Side-chain changes in a nanobody modelled against a molybdopterin synthase subunit

The starting design is a nanobody (VHH) modelled with its CDRs and part of its framework against the sulfur carrier subunit of a bacterial molybdopterin synthase. All structures and binding outcomes here are computed, and none has experimental support. Both chains are numbered sequentially, without an antibody numbering scheme.

Target: MQIEIEYFALLREEAGCASETIELQQPTPAAVYACLNERHAFSLPAARLRVAVNDRFTEWNTQLDDGDRVVFIPPVAGG

Starting design: EVQLVESGGGLVQPGGSLRLSCAASGRTFSIKYMGWFRQAPGQEREFVALINWRSGIADYSDSAKGRFTISRDNAKNTVYLQMNSLKPEDTGVYFCAAYVGSDDFYDYWGQGTQVTVSS

A model of the two together, with the target as the first chain:
């Protein structure tokens, strides 16, 4: 299934893009972030982030559906 | 660019209330999320609350749930944090943050407003 990703702040810089799409089987936000972290080598662990799916803040273990939009929101970087 | 100005901080007794405001100006049409973080001396900046600007759907840290309410006024480009049942642990500098869309590579924050909860 395809999952749409939107990045902000430090994650946007580290990914080098504002958004992307990823293909995973039956993912959770945790699984999605783990996969993207492997690809982009993000500096922040998932525990430092807030996650939203289709504009609703969610738990990291919720099941995603095809075409879901997942947003990872890092803390505001002060430097 | 977006400029953020926090206000409403102060000294309050335990159990009291404060309402923080954060006025956004500049290129505000690109704002996707706004929120509040706080920092006590010697501590890392801690998440308090976030709001989806368009939908108004909010999220809170465990320490804020049930006591704090984030809201926004889209017409005034202002986000608010109503803080009730304040505890000494809530003491710190409260920073407003704005997360903007793909046209901008930057997040924005204000200078902060001090909240002190003590007898």
């Amino acid at each position: 299934m395809q999952i749409e990703i939107e990045y902000f702040a430090l994650l946007r810089e580290e990914a080098g893009c504002a958004s992307e799409t990823i293909e995973l089987q039956q993912p959770t936000p945790a699984a999605v972030y783990a996969c993207l972290n492997e690809r982009h080598a993000f500096s922040l662990p998932a525990a430092r982030l807030r996650v939203a799916v289709n504009d609703r803040f969610t738990e990291w273990n919720t099941q995603l559906d095809d075409g879901d939009r997942v947003v990872f929101i890092p803390p505001v970087a002060g430097g | 660019e977006v400029q953020l100005v926090e206000s409403g901080g102060g000294l309050v007794q335990p159990g009291g209330s404060l309402r923080l405001s954060c006025a956004a100006s500049g290129r505000t049409f690109s704002i996707k999320y706004m929120g509040w973080f706080r920092q006590a001396p010697g501590q890392e900046r801690e998440f308090v609350a976030l709001i989806n600007w368009r939908s108004g759907i909010a999220d809170y840290s465990d320490s804020a749930k049930g006591r704090f309410t984030i809201s926004r006024d889209n017409a005034k480009n202002t986000v608010y944090l109503q803080m009730n049942s304040l505890k000494p642990e809530d003491t710190g500098v409260y920073f407003c943050a704005a997360y903007v869309g793909s046209d901008d590579f930057y997040d924005y924050w204000g200078q902060g407003t001090q909240v002190t909860v003590s007898s």

Residues belong to the binder unless marked as the target's. Y33, L50 and Y99 together cover a hydrophobic strand-and-loop surface formed by target F8, F57 and I73. Framework residues F37 and W109 lie against the target's C-terminal stretch, around V76. Salt bridges join K32 to target E6, E44 to target R48, and D59 to target R50. Each mutant is built on the current lead, initially this design, and compared with it.

1. For K32R/I57S/A58T/F105R, the prediction is greatly enhanced binding. In CDR1, R32 keeps the salt bridge to target E6 and adds one to target D55, despite lying near the positive target R69. In CDR2, S57 gains a hydrogen bond to the backbone of target F57, while position 58 remains peripheral. CDR3 residue 105 leaves target R12 and only grazes target E13. The new polar bonds may help, but no single change can be credited. This mutant becomes the current lead.

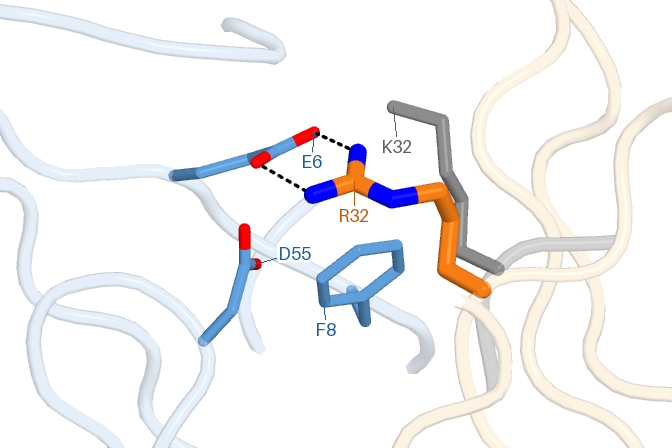
K32R beside target E6, F8 and D55, with the old side chain gray, the new one orange and target residues blue, as in all close-ups. The close-ups each come from a single predicted structure, whose polar contacts are dashed; the text follows the consensus of the predictions, so the two can differ.

2. The predicted outcome of Y33N/R54W/S102Y/D107M is a large loss of engagement. The mutant cannot be placed reliably on the target. Y33 had covered target F8, A52, F57, V71 and I73, and R54 had paired with target D55. Losing either the ring or the charge could be responsible, and the CDR3 changes cannot be judged separately.

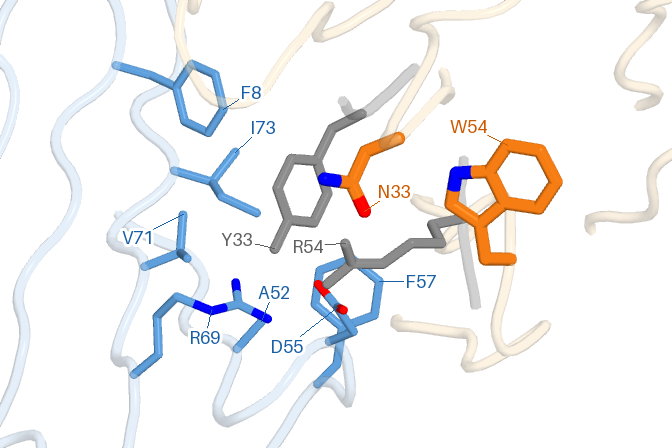
Y33N/R54W with target F8, A52, D55, F57, R69, V71 and I73.

3. Against the target, S57T/T58N/R105W/Y106Q is a predicted regression from the current lead. W105 settles against target R12, G16 and C17, while N58 and Q106 make only glancing contact. T57 bonds to the backbone of target D55 instead of F57, and neighbouring N52 and S55 lose contacts with target D55. A disturbed CDR2 may outweigh the tryptophan's added packing.

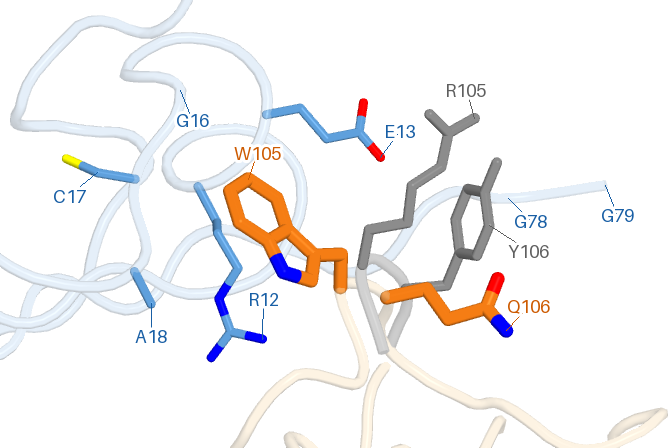
R105W/Y106Q with target R12, E13, G16, C17, A18, G78 and G79.

4. Under N52S/S57T/Y99G/S102G, predicted binding is far worse. No dependable complex emerges. Y99 in CDR3 had rested on target F8, A9, I73 and P74 and bonded to the P74 backbone. Glycine offers no side chain to replace it, making Y99G the likeliest cause, although it is not isolated.

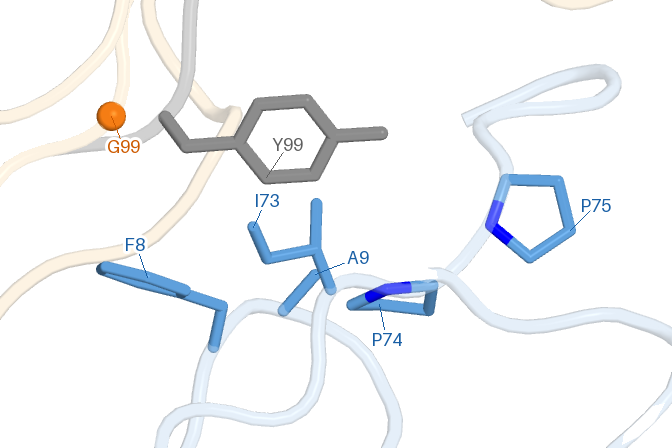
Y99G with target F8, A9, I73, P74 and P75.

5. Incorporating D107M is expected to boost affinity. The CDR3 aspartate lay against target A9, whereas methionine reaches target P75, V76 and A77, taking over some contacts from W109. A flexible nonpolar chain plausibly suits this stretch better than a carboxylate. R105 also gains contact with target F8 and a main-chain hydrogen bond to target A9. The change is carried forward.

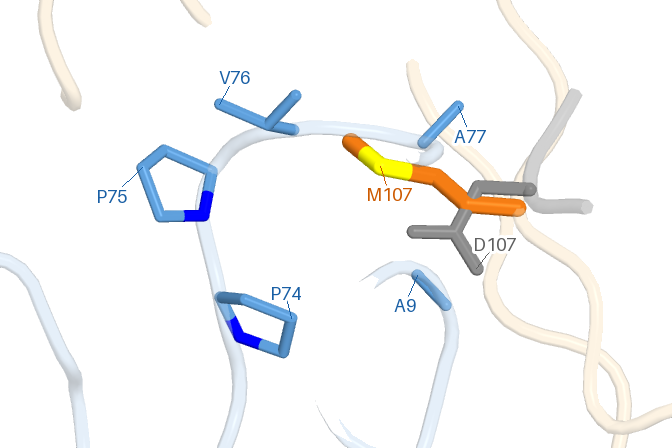
D107M with target A9, P74, P75, V76 and A77.

6. For Y99G/D104N, the computed verdict is greatly reduced binding. The binder again finds no reliable position. D104 had only brushed target R12, whereas Y99 covered target F8, I73 and P74. Removal of the ring, shared with mutant 4, is the more probable explanation.

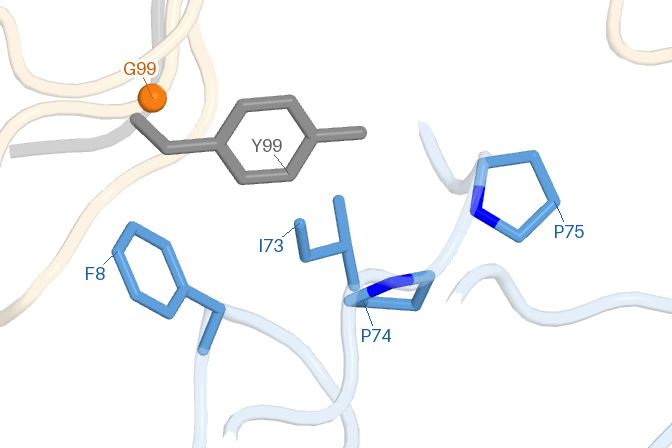
Y99G with target F8, I73, P74 and P75.

7. The outcome of Y33K/L50D/S57K/Y99E is a large predicted loss. No credible pose is obtained. Y33, L50 and Y99, which converge on target I73, all become charged, and burying charge against a hydrophobic surface is usually costly. K57 also replaces a serine lying beside the positive target R56.

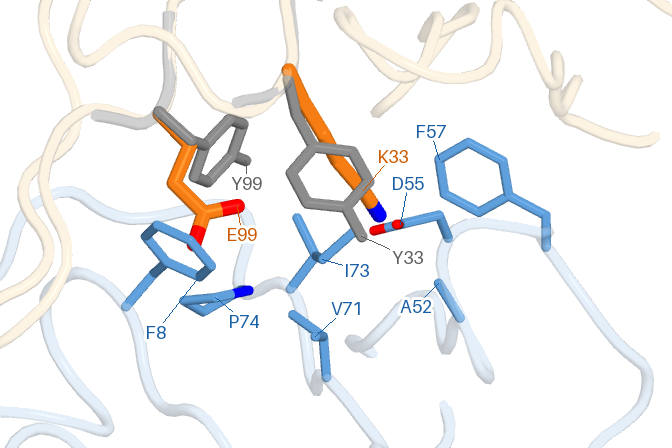
Y33K/Y99E laid onto the earlier design's pose, with target F8, A52, D55, F57, V71, I73 and P74.

8. Y33S is modelled as a steep regression from the current lead. This change alone leaves the binding mode unresolved. Serine is presumably too small and polar to cover the surface spanning target F8, F57, V71 and I73. Loss of the tyrosine could therefore also account for mutants 2 and 7.

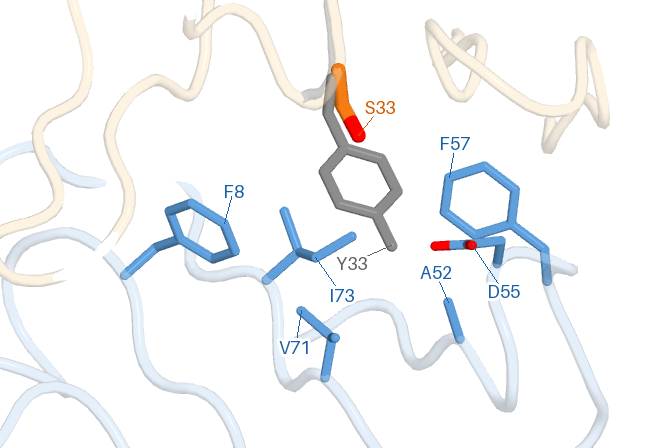
Y33S laid onto the earlier design's pose, with target F8, A52, D55, F57, V71 and I73.

9. Under N52S/S55T, predicted binding is better. Both CDR2 positions keep their hydrogen bonds to the backbone of target D55, and T55, with its extra methyl, also touches target R56. R32 regains a salt bridge to target D55, and Y33 forms a hydrogen bond to it. The pair may fit CDR1 and CDR2 more closely around this aspartate. Both changes are kept.

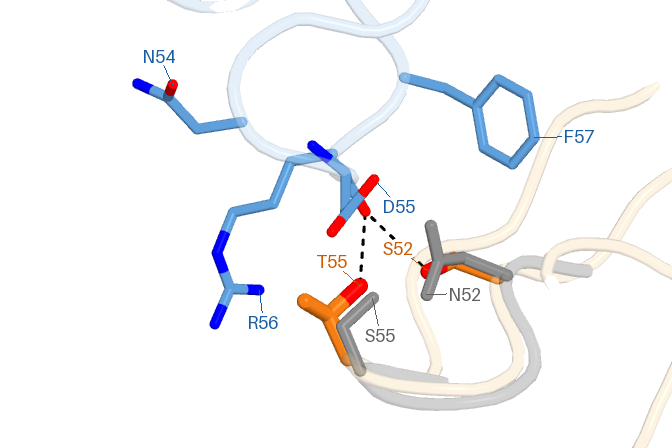
N52S/S55T with target N54, D55, R56 and F57.

10. Incorporating L50K/S52G is expected to reduce affinity sharply. The model cannot settle on a complex. L50 had nestled against target R50, F57 and I73, where lysine would bring a positive charge near both an arginine and hydrophobic side chains. Glycine also removes the hydroxyl at 52, by target D55, so either change may contribute.

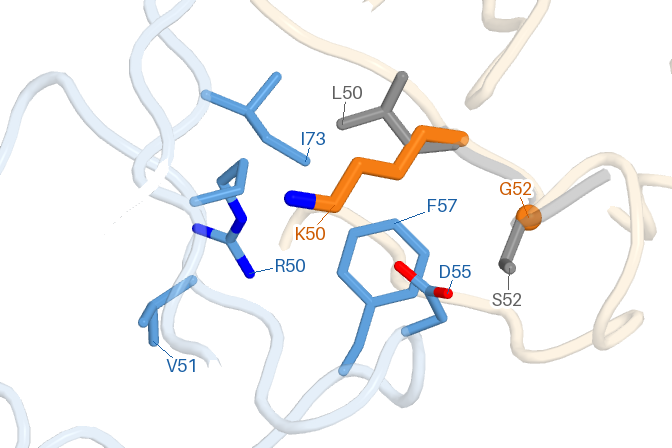
L50K/S52G laid onto the earlier design's pose, with target R50, V51, D55, F57 and I73.

11. For Y99L, the prediction is reduced binding. Leucine still meets target F8 and I73 but cannot make the hydrogen bond to the backbone of target P74. Y33 also loses target F8, M107 loses target P75, and the D104 backbone releases target R12. Hydrophobicity alone seems insufficient here, and tyrosine's shape and hydroxyl may both matter.

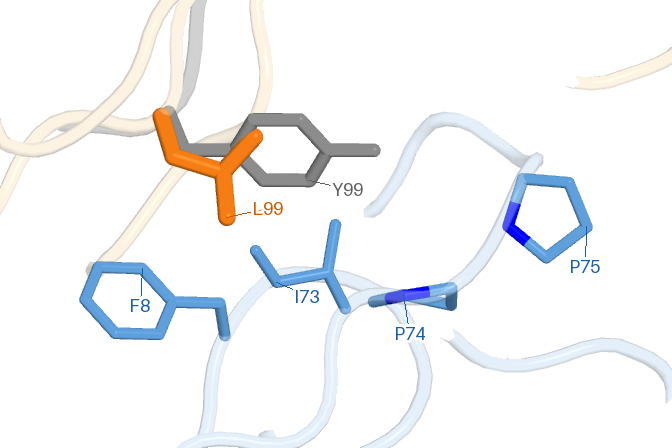
Y99L with target F8, I73, P74 and P75.

12. The predicted outcome of R32K/T58A/R105L/M107D is a loss of engagement. In the current lead, R105 lies along target Y7, F8, R12 and A18, pairs with target E6, and bonds to the target backbone at Y7, A9 and A18. L105 merely skims target R12. K32 lacks the arginine's salt bridges, and D107 retreats to target A9. New contacts from F37, A97 and Y99 to target V76 apparently do not compensate.

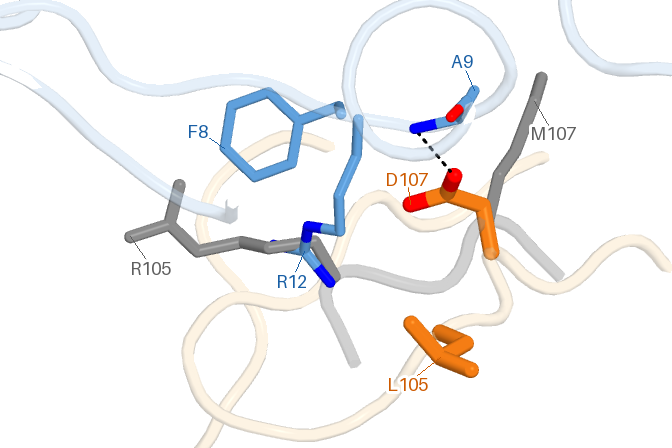
R105L/M107D with target F8, A9 and R12, the old binder laid onto the new pose.

13. T55K/V100L/G101D/R105E is a large predicted regression from the current lead. E105 has no lasting contact with the target, and L100 stays marginal. D101 pairs with target R12 but sits near the negative target E6. K55 loses the bond to the target D55 backbone and approaches the positive target R56. Like-charge repulsion and the loss of R105's network probably combine.

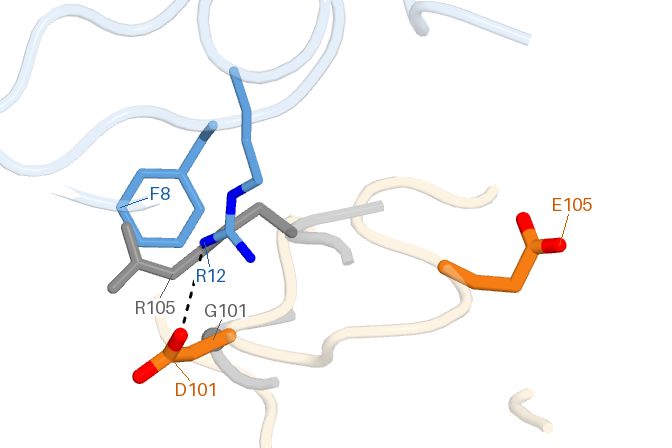
G101D/R105E with target F8 and R12, the old binder laid onto the new pose.

14. Under S52Q/S57W/Y99W/R105W, computed binding is far worse. No trustworthy pose results. The replaced residues had all bonded to the target backbone, at D55, F57, P74 and around Y7 respectively. Bulkier side chains may crowd these sites or break those bonds, but their individual effects are unknown.

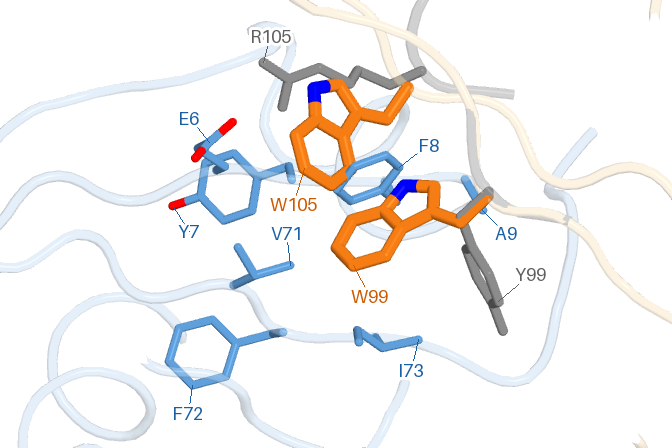
Y99W/R105W laid onto the earlier design's pose, with target E6, Y7, F8, A9, V71, F72 and I73.

15. Incorporating S30G/S52H/S102G/D103E is expected to raise affinity. H52 lies against target D55 and bonds to its side chain, where serine had bonded to its backbone. G30 stays off the interface, G102 is just within reach of target A18, and E103 preserves a main-chain bond to target R12. R32 and Y33 lose their bonds to target D55, so the contacts do not clearly explain the gain. All four changes are carried forward.

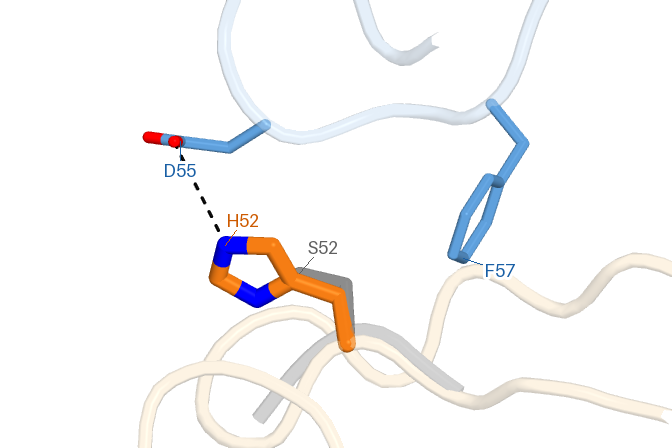
S52H with target D55 and F57.

16. For R105F, the computed verdict is reduced binding. Phenylalanine keeps much of the packing and the main-chain bond to target A9. It lacks the salt bridge to target E6 and the bonds to the backbone of target Y7 and A18, and E103 releases target R12. Arginine's charged, hydrogen-bonding tip thus appears to add something that bulk cannot.

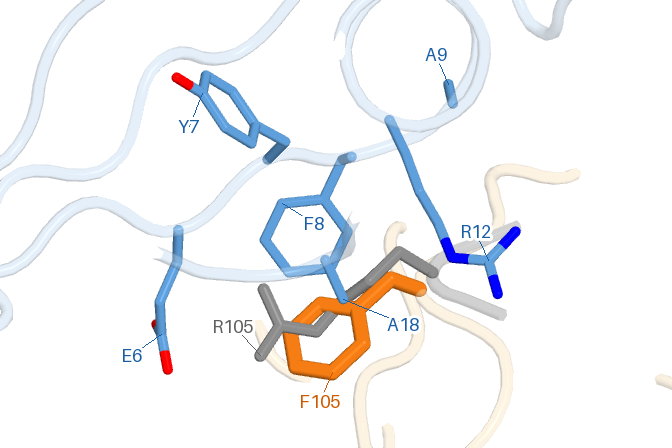
R105F with target E6, Y7, F8, A9, R12 and A18.

17. The outcome of R32Y/H52R/D59N/M107L is a large predicted loss. R52 gains a salt bridge to target D55, but Y32 and N59 forfeit those to target E6 and R50. Branched L107 keeps target A9, V76 and A77 yet misses P75, which W109 also loses. The broken charge pairs are plausible causes, though neither is tested alone.

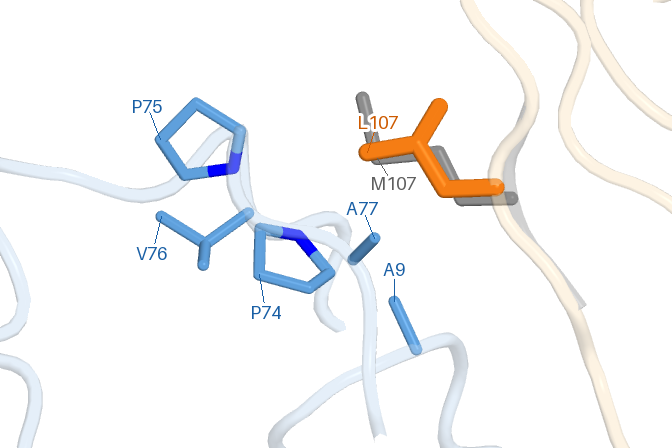
M107L with target A9, P74, P75, V76 and A77.

18. L50F/S57N is modelled as a steep regression from the current lead. Both new residues keep their predecessors' partners: target R50, F57 and I73 for F50, and target R56 and F57 for N57. Elsewhere, T55 loses its bond to the target D55 backbone and M107 leaves target A9. Crowding is possible, but these modest differences do not explain so large a drop.

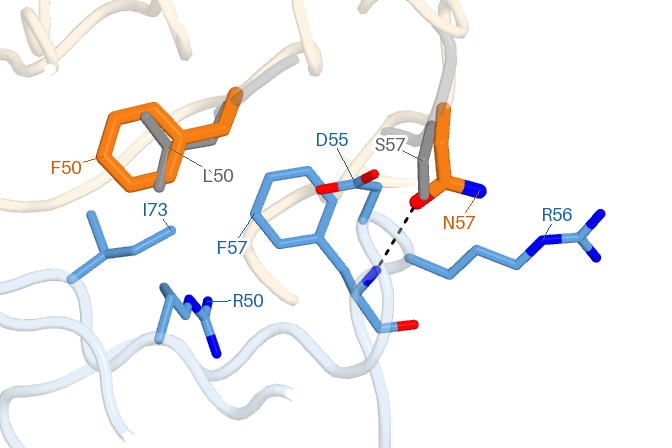
L50F/S57N with target R50, D55, R56, F57 and I73.

19. Under H52N/T55S/R105F/M107D, predicted binding is far worse. With these starting residues restored, the binder shifts on the target. N52 and S55 still bond to the target D55 backbone, but F105 moves to target F8 and I73, D107 disengages, and R32 and Y33 lose target F8. The result fits the separate advantages of R105 and M107 seen in mutants 16 and 5.

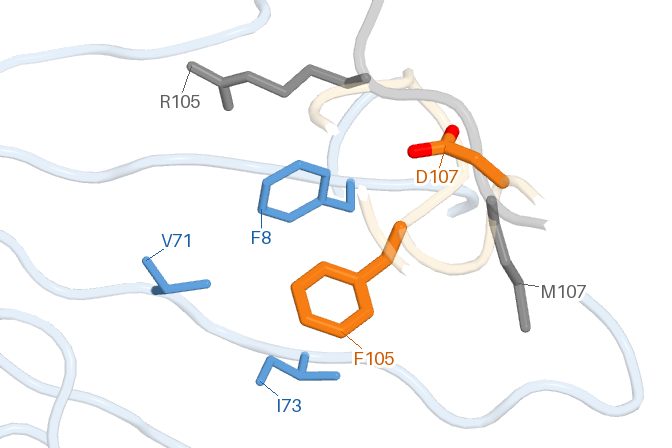
R105F/M107D with target F8, V71 and I73, the old binder laid onto the new pose.

The best design overall is mutant 15, which carries S30G/K32R/N52H/S55T/I57S/A58T/S102G/D103E/F105R/D107M relative to the start. Its interface is modelled with confidence, and its predicted binding is far better than the starting design's.

Final design: EVQLVESGGGLVQPGGSLRLSCAASGRTFGIRYMGWFRQAPGQEREFVALIHWRTGSTDYSDSAKGRFTISRDNAKNTVYLQMNSLKPEDTGVYFCAAYVGGEDRYMYWGQGTQVTVSS

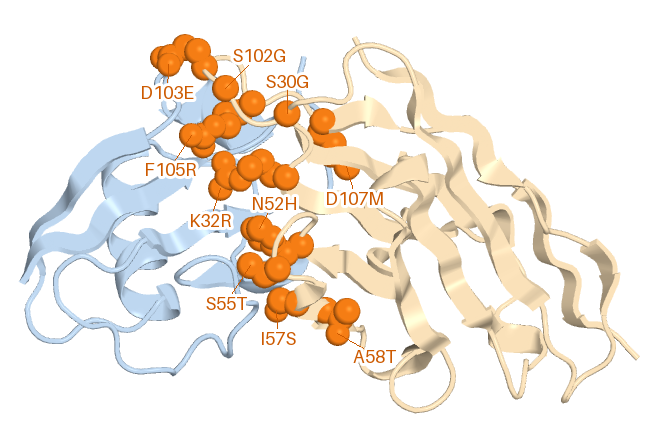
The whole final complex, with the target pale blue, the binder pale orange and side chains that differ from the start as orange spheres.

The predictions favor a hydrophobic centre over target F8, F57 and I73, built from tyrosines at 33 and 99 and leucine at 50. They also favor arginine at 105, reaching target E6 and the nearby backbone, and methionine at 107, along target P75 to A77. Single changes support the choices at 33, 99, 105 and 107.

Around this centre, on evidence from combined changes, the predictions favor complementary charges: R32 for target E6, R54 for target D55 and D59 for target R50. E44 pairs with target R48 but is never varied. The target's D55 to F57 loop appears to suit neutral hydrogen-bonding partners, here H52, T55 and S57. The changes to avoid are those that shrink either tyrosine, put charge into the hydrophobic centre, place like charges near target E6 or R56, or trade bonds to the target backbone for bulk.